# Reshaping a nanobody against an antibiotic biosynthesis monooxygenase

The target is an antibiotic biosynthesis monooxygenase from Acidobacteriota: MCKKDTTQLVCIAEFFALNGKEQELLAVLHSLMGPTHKEPGCLRYELNQDCDDPRRITFVEKWKDRDAFDQHCATSYIKNFFDHVRPTFVERFEVKLYWEVLS

The starting nanobody: DVQLVESGGGLVQPGGSLRLSCAYSGSTYRVYAVDWYRQAPGKERELVAGIKEGGTNYADSTNYADSVKGRFTISRDSAKNTVYLQMNSLKPEDTAVYYCNAELRGEYYRGFYWGQGTQVTVSS

Predicted starting complex, target first:
């Protein structure tokens, strides 16, 4: 069990683009950054592309708490992405949540 | 690893029937939803039918594209880890590669996966 008292959540979201859709997926994911950075509970939201495989794209995220992450997932732009945009561009997607292990 | 495998495609005459299967394996996470999509040559992939977990003590919910309502039926056999698409009264415009897409969920996990597709051809 991760610690509860001071808990920030780390989220690693990995997308694997449909073949030939790498640039379009990257652009769409990039468009989520502006609105997300304005969310009060967003502490980190970094978009990354694998150095070897352009189809592999990640967000590395940090959220104030679970409620902040849940509110992010409930925003219209995140719902729209997963419901209407994802099927066109994404071959597979995984997100996992972690408690940060502090030094 | 998560695997989705479609089967049951083939060549059929107009008015005929086919049953597609989407078998899922390789995960301990809950399969929350399975959608069938289809893609004809030169066209965009389109949603055909979906089935979504209803929750505790609730039946699964289903939805259909207008073009297939009354002809196609989606169903799930959880004991076999399989979702079916029964396609009746098939028309030439139903010709496409059919793909299943599964959404898996856990308390700290969410995932979406495609199968590789199965060809359906409706021709006389």
């Amino acid at each position: 069990m991760c610690k509860k008292d001071t808990t920030q959540l780390v989220c690693i979201a990995e997308f694997f683009a449909l073949n030939g859709k790498e640039q379009e997926l990257l652009a769409v994911l990039h468009s989520l950054m502006g609105p997300t950075h304005k969310e009060p509970g967003c502490l980190r939201y970094e978009l990354n592309q694998d150095c070897d495989d352009p189809r592999r794209i990640t967000f590395v995220e940090k959220w104030k708490d679970r409620d902040a992450f849940d509110q992010h997932c409930a925003t219209s732009y995140i719902k729209n992405f997963f419901d209407h945009v994802r099927p066109t561009f994404v071959e597979r997607f995984e997100v996992k949540l972690y408690w940060e292990v502090l030094s | 690893d998560v695997q989705l495998v479609e089967s049951g495609g083939g060549l059929v005459q107009p008015g005929g029937s086919l049953r597609l299967s989407c078998a899922y394996s390789g995960s301990t996470y809950r399969v929350y939803a399975v959608d069938w999509y289809r893609q004809a040559p030169g066209k965009e992939r389109e949603l055909v039918a979906g089935i979504k977990e209803g929750g505790t003590n609730y039946a699964d919910s289903t939805n259909y594209a207008d073009s297939v309502k009354g002809r196609f039926t989606i169903s799930r056999d959880s004991a076999k880890n399989t979702v079916y698409l029964q396609m009746n009264s098939l028309k030439p415009e139903d010709t496409a590669v059919y793909y299943c897409n599964a959404e898996l969920r856990g308390e700290y996990y969410r995932g979406f996966y495609w199968g590789q597709g199965t060809q359906v051809t409706v021709s006389s």

The site centres on a target strand, E91 to L97, and a neighbouring helical stretch bearing F82, D83, R86 and P87. The nanobody's CDR3 loop pairs with the strand: its Y108, R110 and F112 make backbone hydrogen bonds to target L97, V95 and F93, respectively. Framework residues Y37 and W114 rest against target P87.

Numbering runs sequentially along each chain and follows no antibody scheme. All structures and binding outcomes here are predictions, with no affinity measurements behind them. Each mutant is built from and compared with the incumbent, the best design so far.

## 1. Y29A/F112E

What happens when Y29A in CDR1 accompanies F112E in CDR3?

Predicted binding is about unchanged, and the starting design stays. E112 trades the ring's packing against target F82 and R86 for a salt bridge to R86, while keeping contact with F93. The bridge may offset the lost packing, though other contacts also shift. Binder Y29 only grazes target K96, so alanine gives up little there.

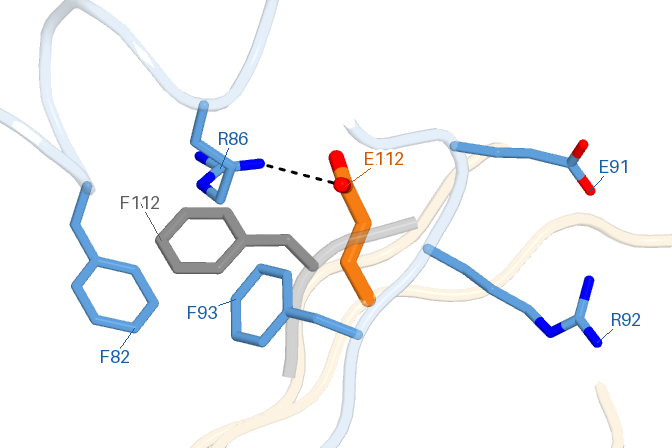
F112E beside target F82, R86 and F93, with the old side chain gray, the new one orange and target residues blue. Only one of the repeated predictions is pictured each time, with dashes for its possible hydrogen bonds; only those that persist from model to model count as bonds in the text.

## 2. R110N

How does the shorter, neutral side chain of R110N fare in CDR3?

It is predicted to weaken binding. Both residues make the same backbone hydrogen bond to target V95, so the contacts leave the decline unexplained.

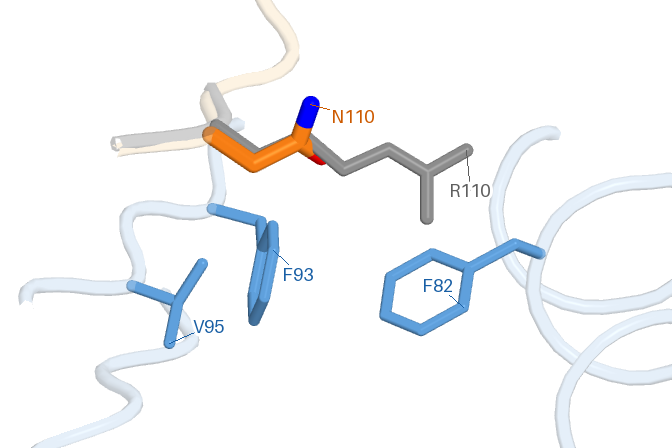
R110N near target F82, F93 and V95.

## 3. R110L

What about a hydrophobic substitution at that position, R110L?

The modelled interface deteriorates. Leucine keeps the backbone bond and adds packing against target F93 and V95. These contacts do not account for the loss, but they show that extra nonpolar contact is no guarantee of a gain.

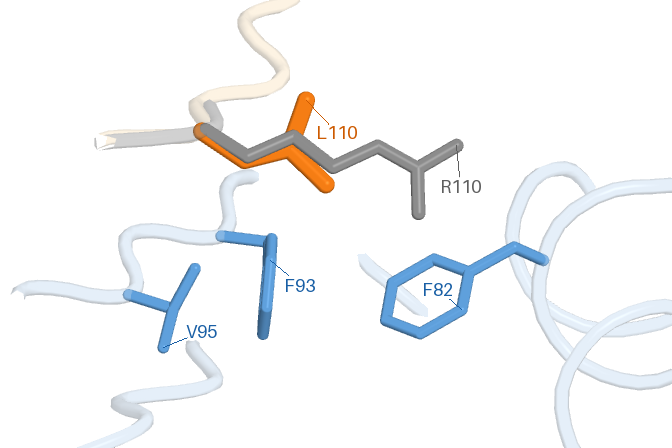
R110L near target F82, F93 and V95.

## 4. Y108L/Y109V/R110F

What follows from changing consecutive CDR3 residues with Y108L/Y109V/R110F?

Binding is predicted to weaken greatly. F110 reaches target F69, F93 and V95, but L108 loses tyrosine's packing against target L97 and W99, and V109 has no hydroxyl to bond with target E94. Losing the tyrosines may outweigh the new contacts, although no substitution can be singled out.

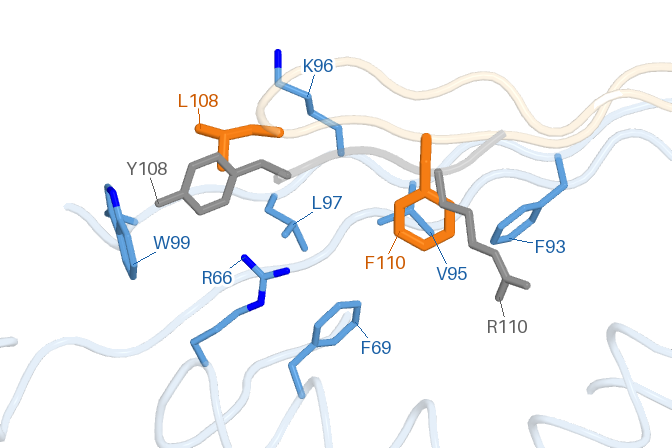
R110F and Y108L among target F69, F93, V95, L97 and W99.

## 5. Y108H/R110M/F112Y

Does Y108H/R110M/F112Y in CDR3 shift the balance?

The modelled interface holds roughly level, and the incumbent stays. H108 loses target W99, while flexible M110 gains target F82 and F93, and Y112 exchanges target F82 for V90. Target R86 swaps a hydrogen bond with binder N101 for a salt bridge with binder E103. Gains and losses plausibly cancel.

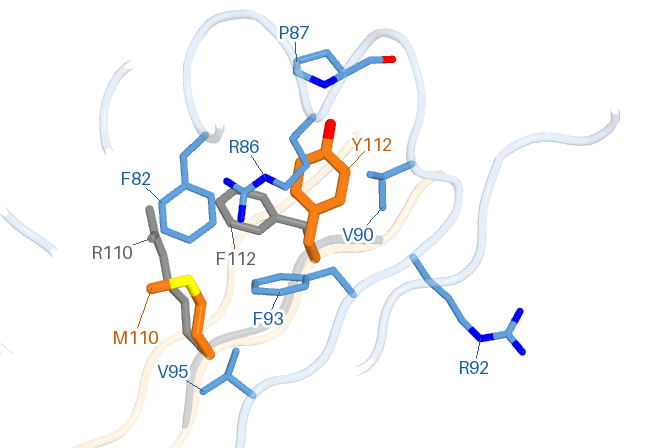
F112Y and R110M beside target F82, R86, V90 and F93.

## 6. N101F/Y108L

How does CDR3 respond to the nonpolar pair N101F/Y108L?

The modelled interface deteriorates sharply, and the nanobody cannot be placed reliably. Phenylalanine lacks the amide with which N101 could bond to target R86, and leucine removes the ring lying against target L97 and W99. Either may contribute.

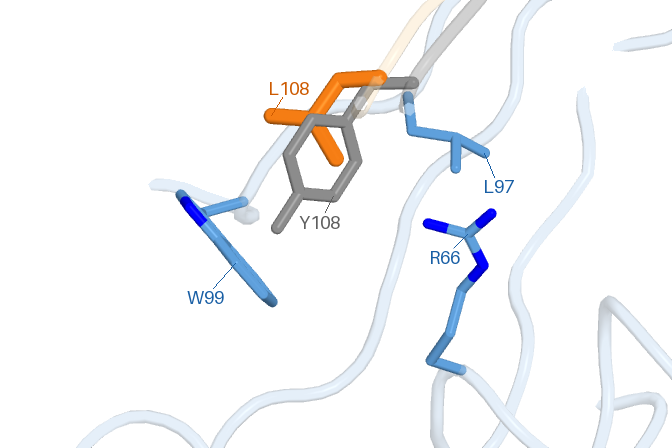
Y108L with target R66, L97 and W99.

## 7. Y113V

What does Y113V do at the end of CDR3?

This substitution is predicted to weaken binding. Y113 both lies against target E94 and hydrogen-bonds to it, whereas valine makes no lasting contact, probably because it is too short. Binder F112 also loses touch with target F82.

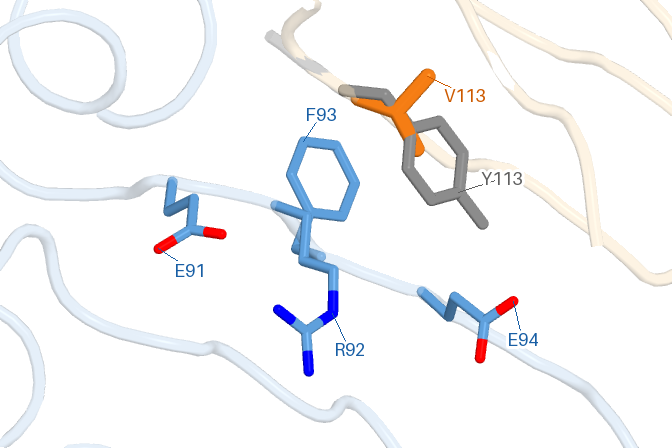
Y113V beside target E91, R92, F93 and E94.

## 8. N101R/E107D/Y109W

Where does the CDR3 combination N101R/E107D/Y109W lead?

Predicted binding is much weaker, with no dependable bound arrangement. Arginine would bring positive charge near target R86, and tryptophan lacks the hydroxyl that Y109 offers target E94. E107D shortens a residue whose backbone bonds to target R66. Their separate effects remain unknown.

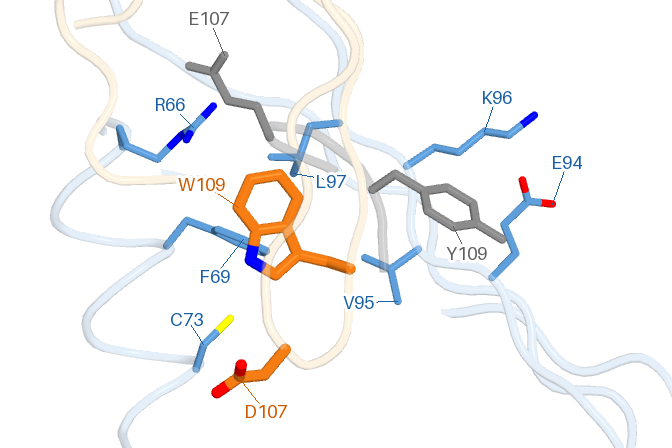
Y109W and E107D with target R66, E94 and K96.

## 9. Y109Q/G111F/Y113P

What is the effect of Y109Q/G111F/Y113P along CDR3?

The modelled interface deteriorates severely, leaving the new contacts uncertain. Both tyrosines that bond to target E94 are gone, and a bulky ring replaces a glycine that only skims target F93 and E94. Proline also restricts the backbone and might disturb the strand pairing.

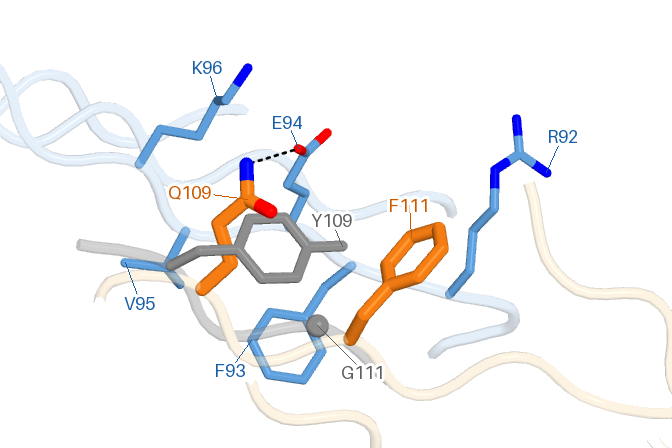
Y109Q and G111F alongside target F93, E94 and K96.

## 10. Y108V/R110S/Y113F

How do the smaller CDR3 side chains of Y108V/R110S/Y113F compare?

Together they are predicted to weaken binding. V108 loses target W99, and F113 lies against target R92 and E94 without tyrosine's hydrogen bond. Contacts with target F82, R86 and P87 also drop away. The backbone bonds of V108 and S110 survive, suggesting that pairing alone is insufficient.

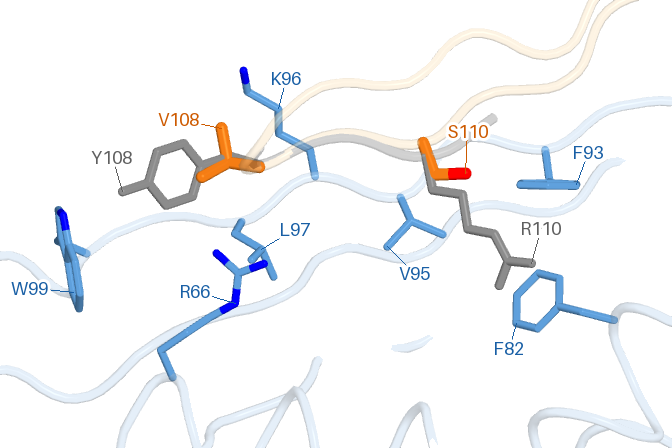
Y108V and R110S with target F93, V95, L97 and W99.

## 11. Y109R

What does a positive charge, Y109R, bring to CDR3?

The modelled interface deteriorates. Y109 lies across target E94 and K96, hydrogen-bonding to the former. Arginine forms a salt bridge with that glutamate but also sits close to the positive lysine, so repulsion may outweigh the attraction.

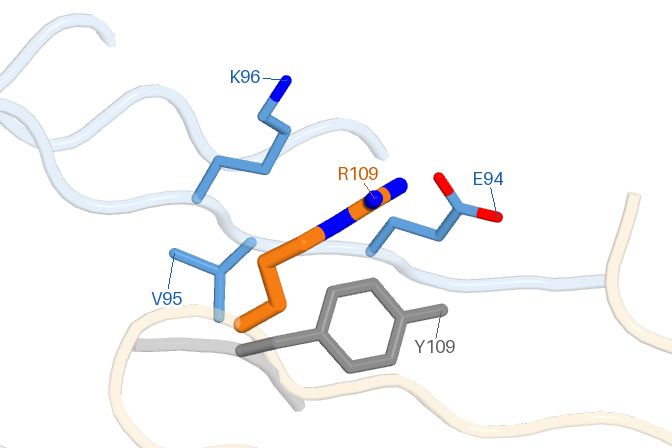
Y109R next to target E94, V95 and K96.

## 12. E107D/Y108I/Y109H

How does E107D/Y108I/Y109H, in the middle of CDR3, turn out?

Binding is expected to weaken substantially, and no trustworthy placement emerges. The mutant replaces the adjacent tyrosines that cover target E94, K96, L97 and W99. Losing that broad surface is a plausible cause, though E107D may contribute.

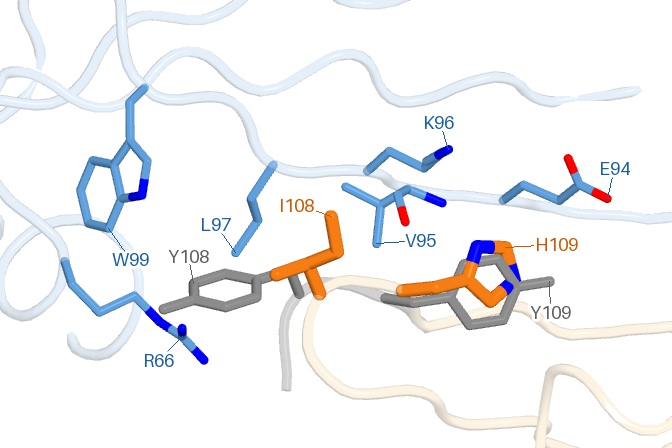
Y108I and Y109H near target E94, K96, L97 and W99.

## 13. K52N/R110W

What results from K52N in CDR2 together with R110W in CDR3?

The pair is predicted to strengthen binding and becomes the incumbent. W110 keeps the backbone bond to target V95 and lays its broad indole against F82 and F93. Binder Y29 gains a hydrogen bond to target K96, while binder Y37, N101 and F112 lose target P87, R86 and F82, respectively. Neither K52 nor N52 steadily touches the target, which points toward the tryptophan without isolating its effect.

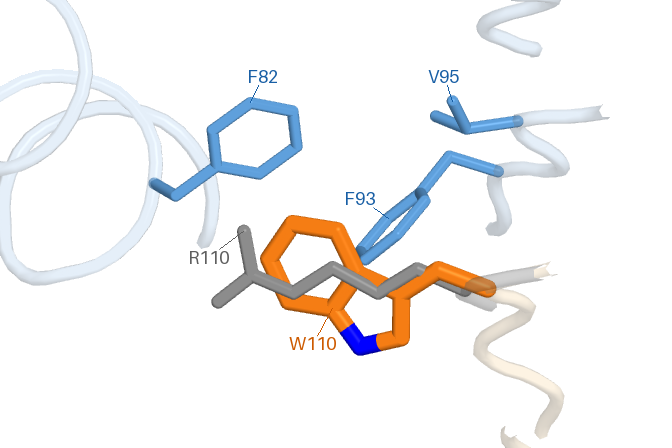
R110W near target F82, F93 and V95.

## 14. F112L

On this new background, what does F112L do in CDR3?

The modelled interface improves, and L112 is carried forward. Like phenylalanine, leucine touches target F93 and bonds to its backbone, so the contacts offer no clear explanation. A smaller side chain may simply fit more easily beside binder W110.

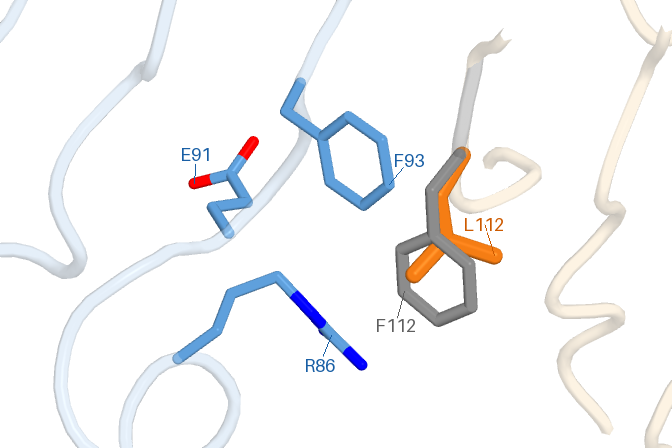
F112L beside target R86, E91 and F93.

## 15. Y108H

How does the CDR3 substitution Y108H perform alone?

It is predicted to weaken binding. Histidine preserves the backbone bond and packing with target L97 but no longer reaches W99. The longer tyrosine ring appears to supply useful aromatic contact there.

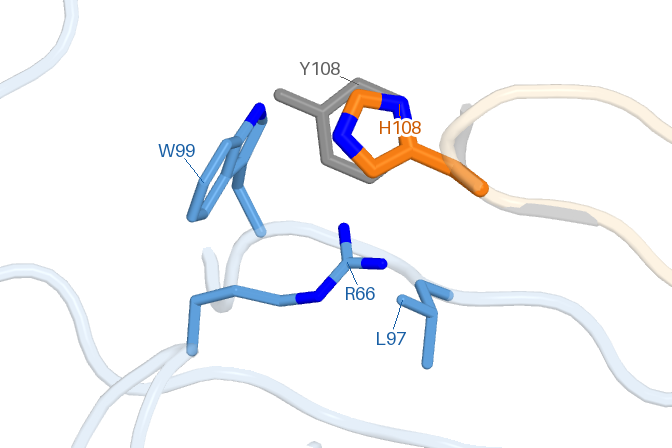
Y108H with target R66, L97 and W99.

## 16. W110L

What happens when W110L makes this CDR3 residue aliphatic?

The modelled interface deteriorates markedly. Leucine retains target F93 and the backbone bond to V95 but loses F82. Since binder N52 is still present, this mutant isolates the value of tryptophan, which likely lies in spanning the target's helix and strand.

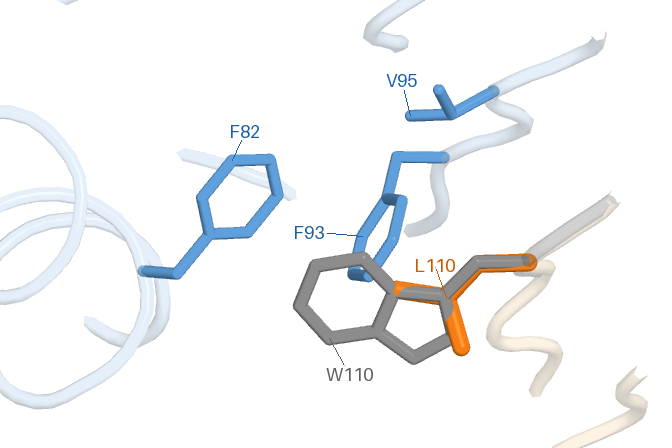
W110L near target F82, F93 and V95.

## 17. Y108D

How does an acidic residue, Y108D, fare in CDR3?

Predicted binding weakens greatly. Aspartate keeps target L97 and loses W99, just as histidine does, so contacts alone do not explain the larger drop. Placing a charge beside this nonpolar patch may carry an added cost in shedding water.

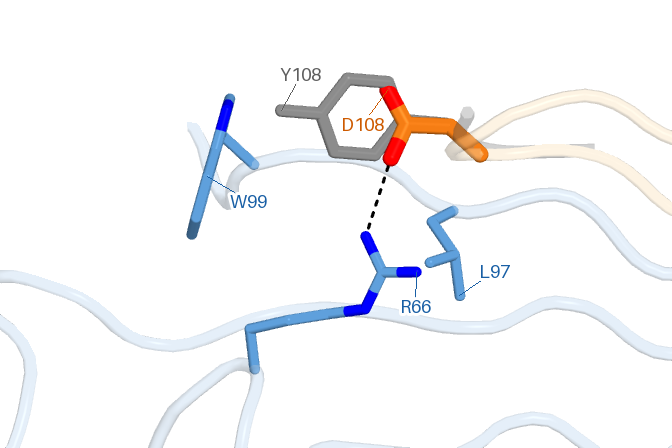
Y108D with target R66, L97 and W99.

## 18. Y108D/Y109N/L112H

What comes of the polar CDR3 set Y108D/Y109N/L112H?

The modelled interface deteriorates drastically, with no credible docked structure. Y108D is already costly alone. The other substitutions put polar groups where the incumbent rests against target E94, K96 and F93, but their share cannot be separated.

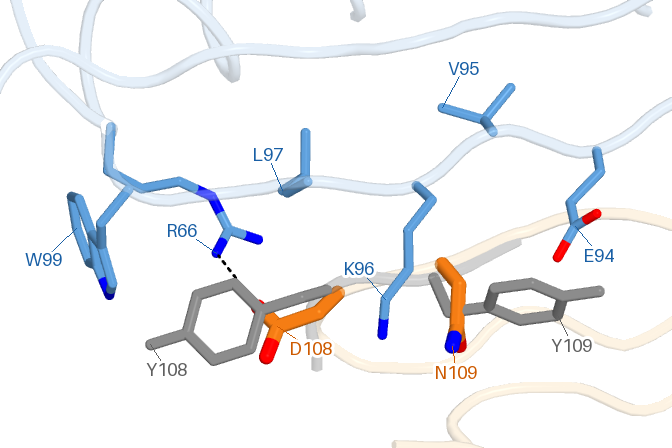
Y108D and Y109N near target E94, K96, L97 and W99.

## 19. Y108H/Y109L/G111N

How does Y108H/Y109L/G111N in CDR3 compare with the incumbent?

It is predicted to strengthen binding, and all three substitutions are kept. H108 loses target W99, L109 covers target E94 and K96 without a hydrogen bond, and N111, like glycine, only brushes the target.

The nanobody also shifts. Its CDR1 now engages the helix, with binder Y32 hydrogen-bonding to target D83 and binder D35 forming a salt bridge with target R86. In exchange, L112 loses its backbone bond to target F93, and Y113 its hydrogen bond to target E94. Because Y108H alone is unfavorable, the gain probably depends on the combination and the shifted position.

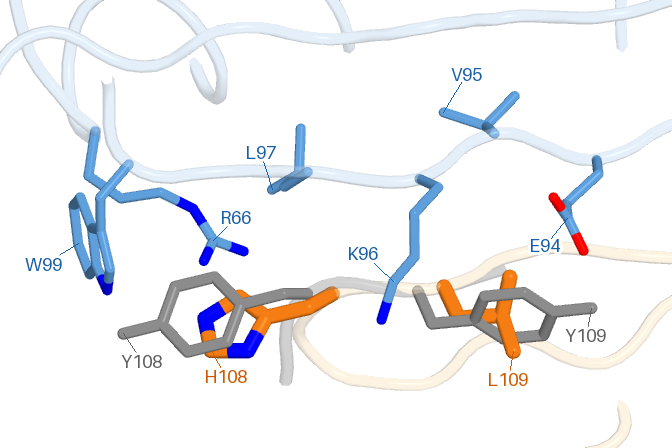
Y108H and Y109L near target E94, K96, L97 and W99.

## The resulting design

Mutant 19 is the best overall, carrying K52N/Y108H/Y109L/R110W/G111N/F112L: DVQLVESGGGLVQPGGSLRLSCAYSGSTYRVYAVDWYRQAPGKERELVAGINEGGTNYADSTNYADSVKGRFTISRDSAKNTVYLQMNSLKPEDTAVYYCNAELRGEHLWNLYWGQGTQVTVSS

It is predicted to bind far more strongly than the starting nanobody, and its interface is modelled with confidence. In this complex, W110 nestles among target C73, F82, F93 and V95. Binder E103 joins D35 in pairing with target R86, N52 bonds to the backbone of target D83, and framework E44 bonds to target N19.

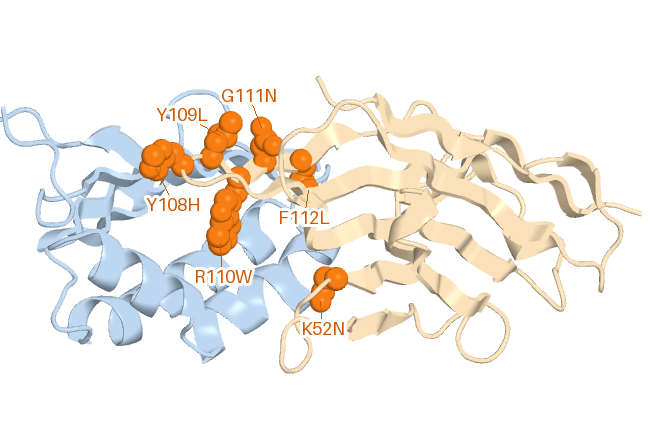
The final complex, with the target pale blue, the binder pale orange and side chains that differ from the start shown as orange spheres.

## What this target wants from a binder

The predictions favor a CDR3 whose backbone pairs with target V95 and L97, with tryptophan at binder position 110 reaching both target F82 and F93. Alongside that tryptophan, leucine is preferred to phenylalanine at 112. The best model also surrounds target R86 with acidic residues at binder positions 35 and 103, and offers target D83 hydrogen bonds from 32 and 52.

Among single substitutions, the predictions favor keeping tyrosine at binder positions 108, 109 and 113, although H108 and L109 work together with N111 in the shifted complex. They argue against aspartate at 108, arginine at 109 beside target K96, leucine or asparagine at 110, and valine at 113.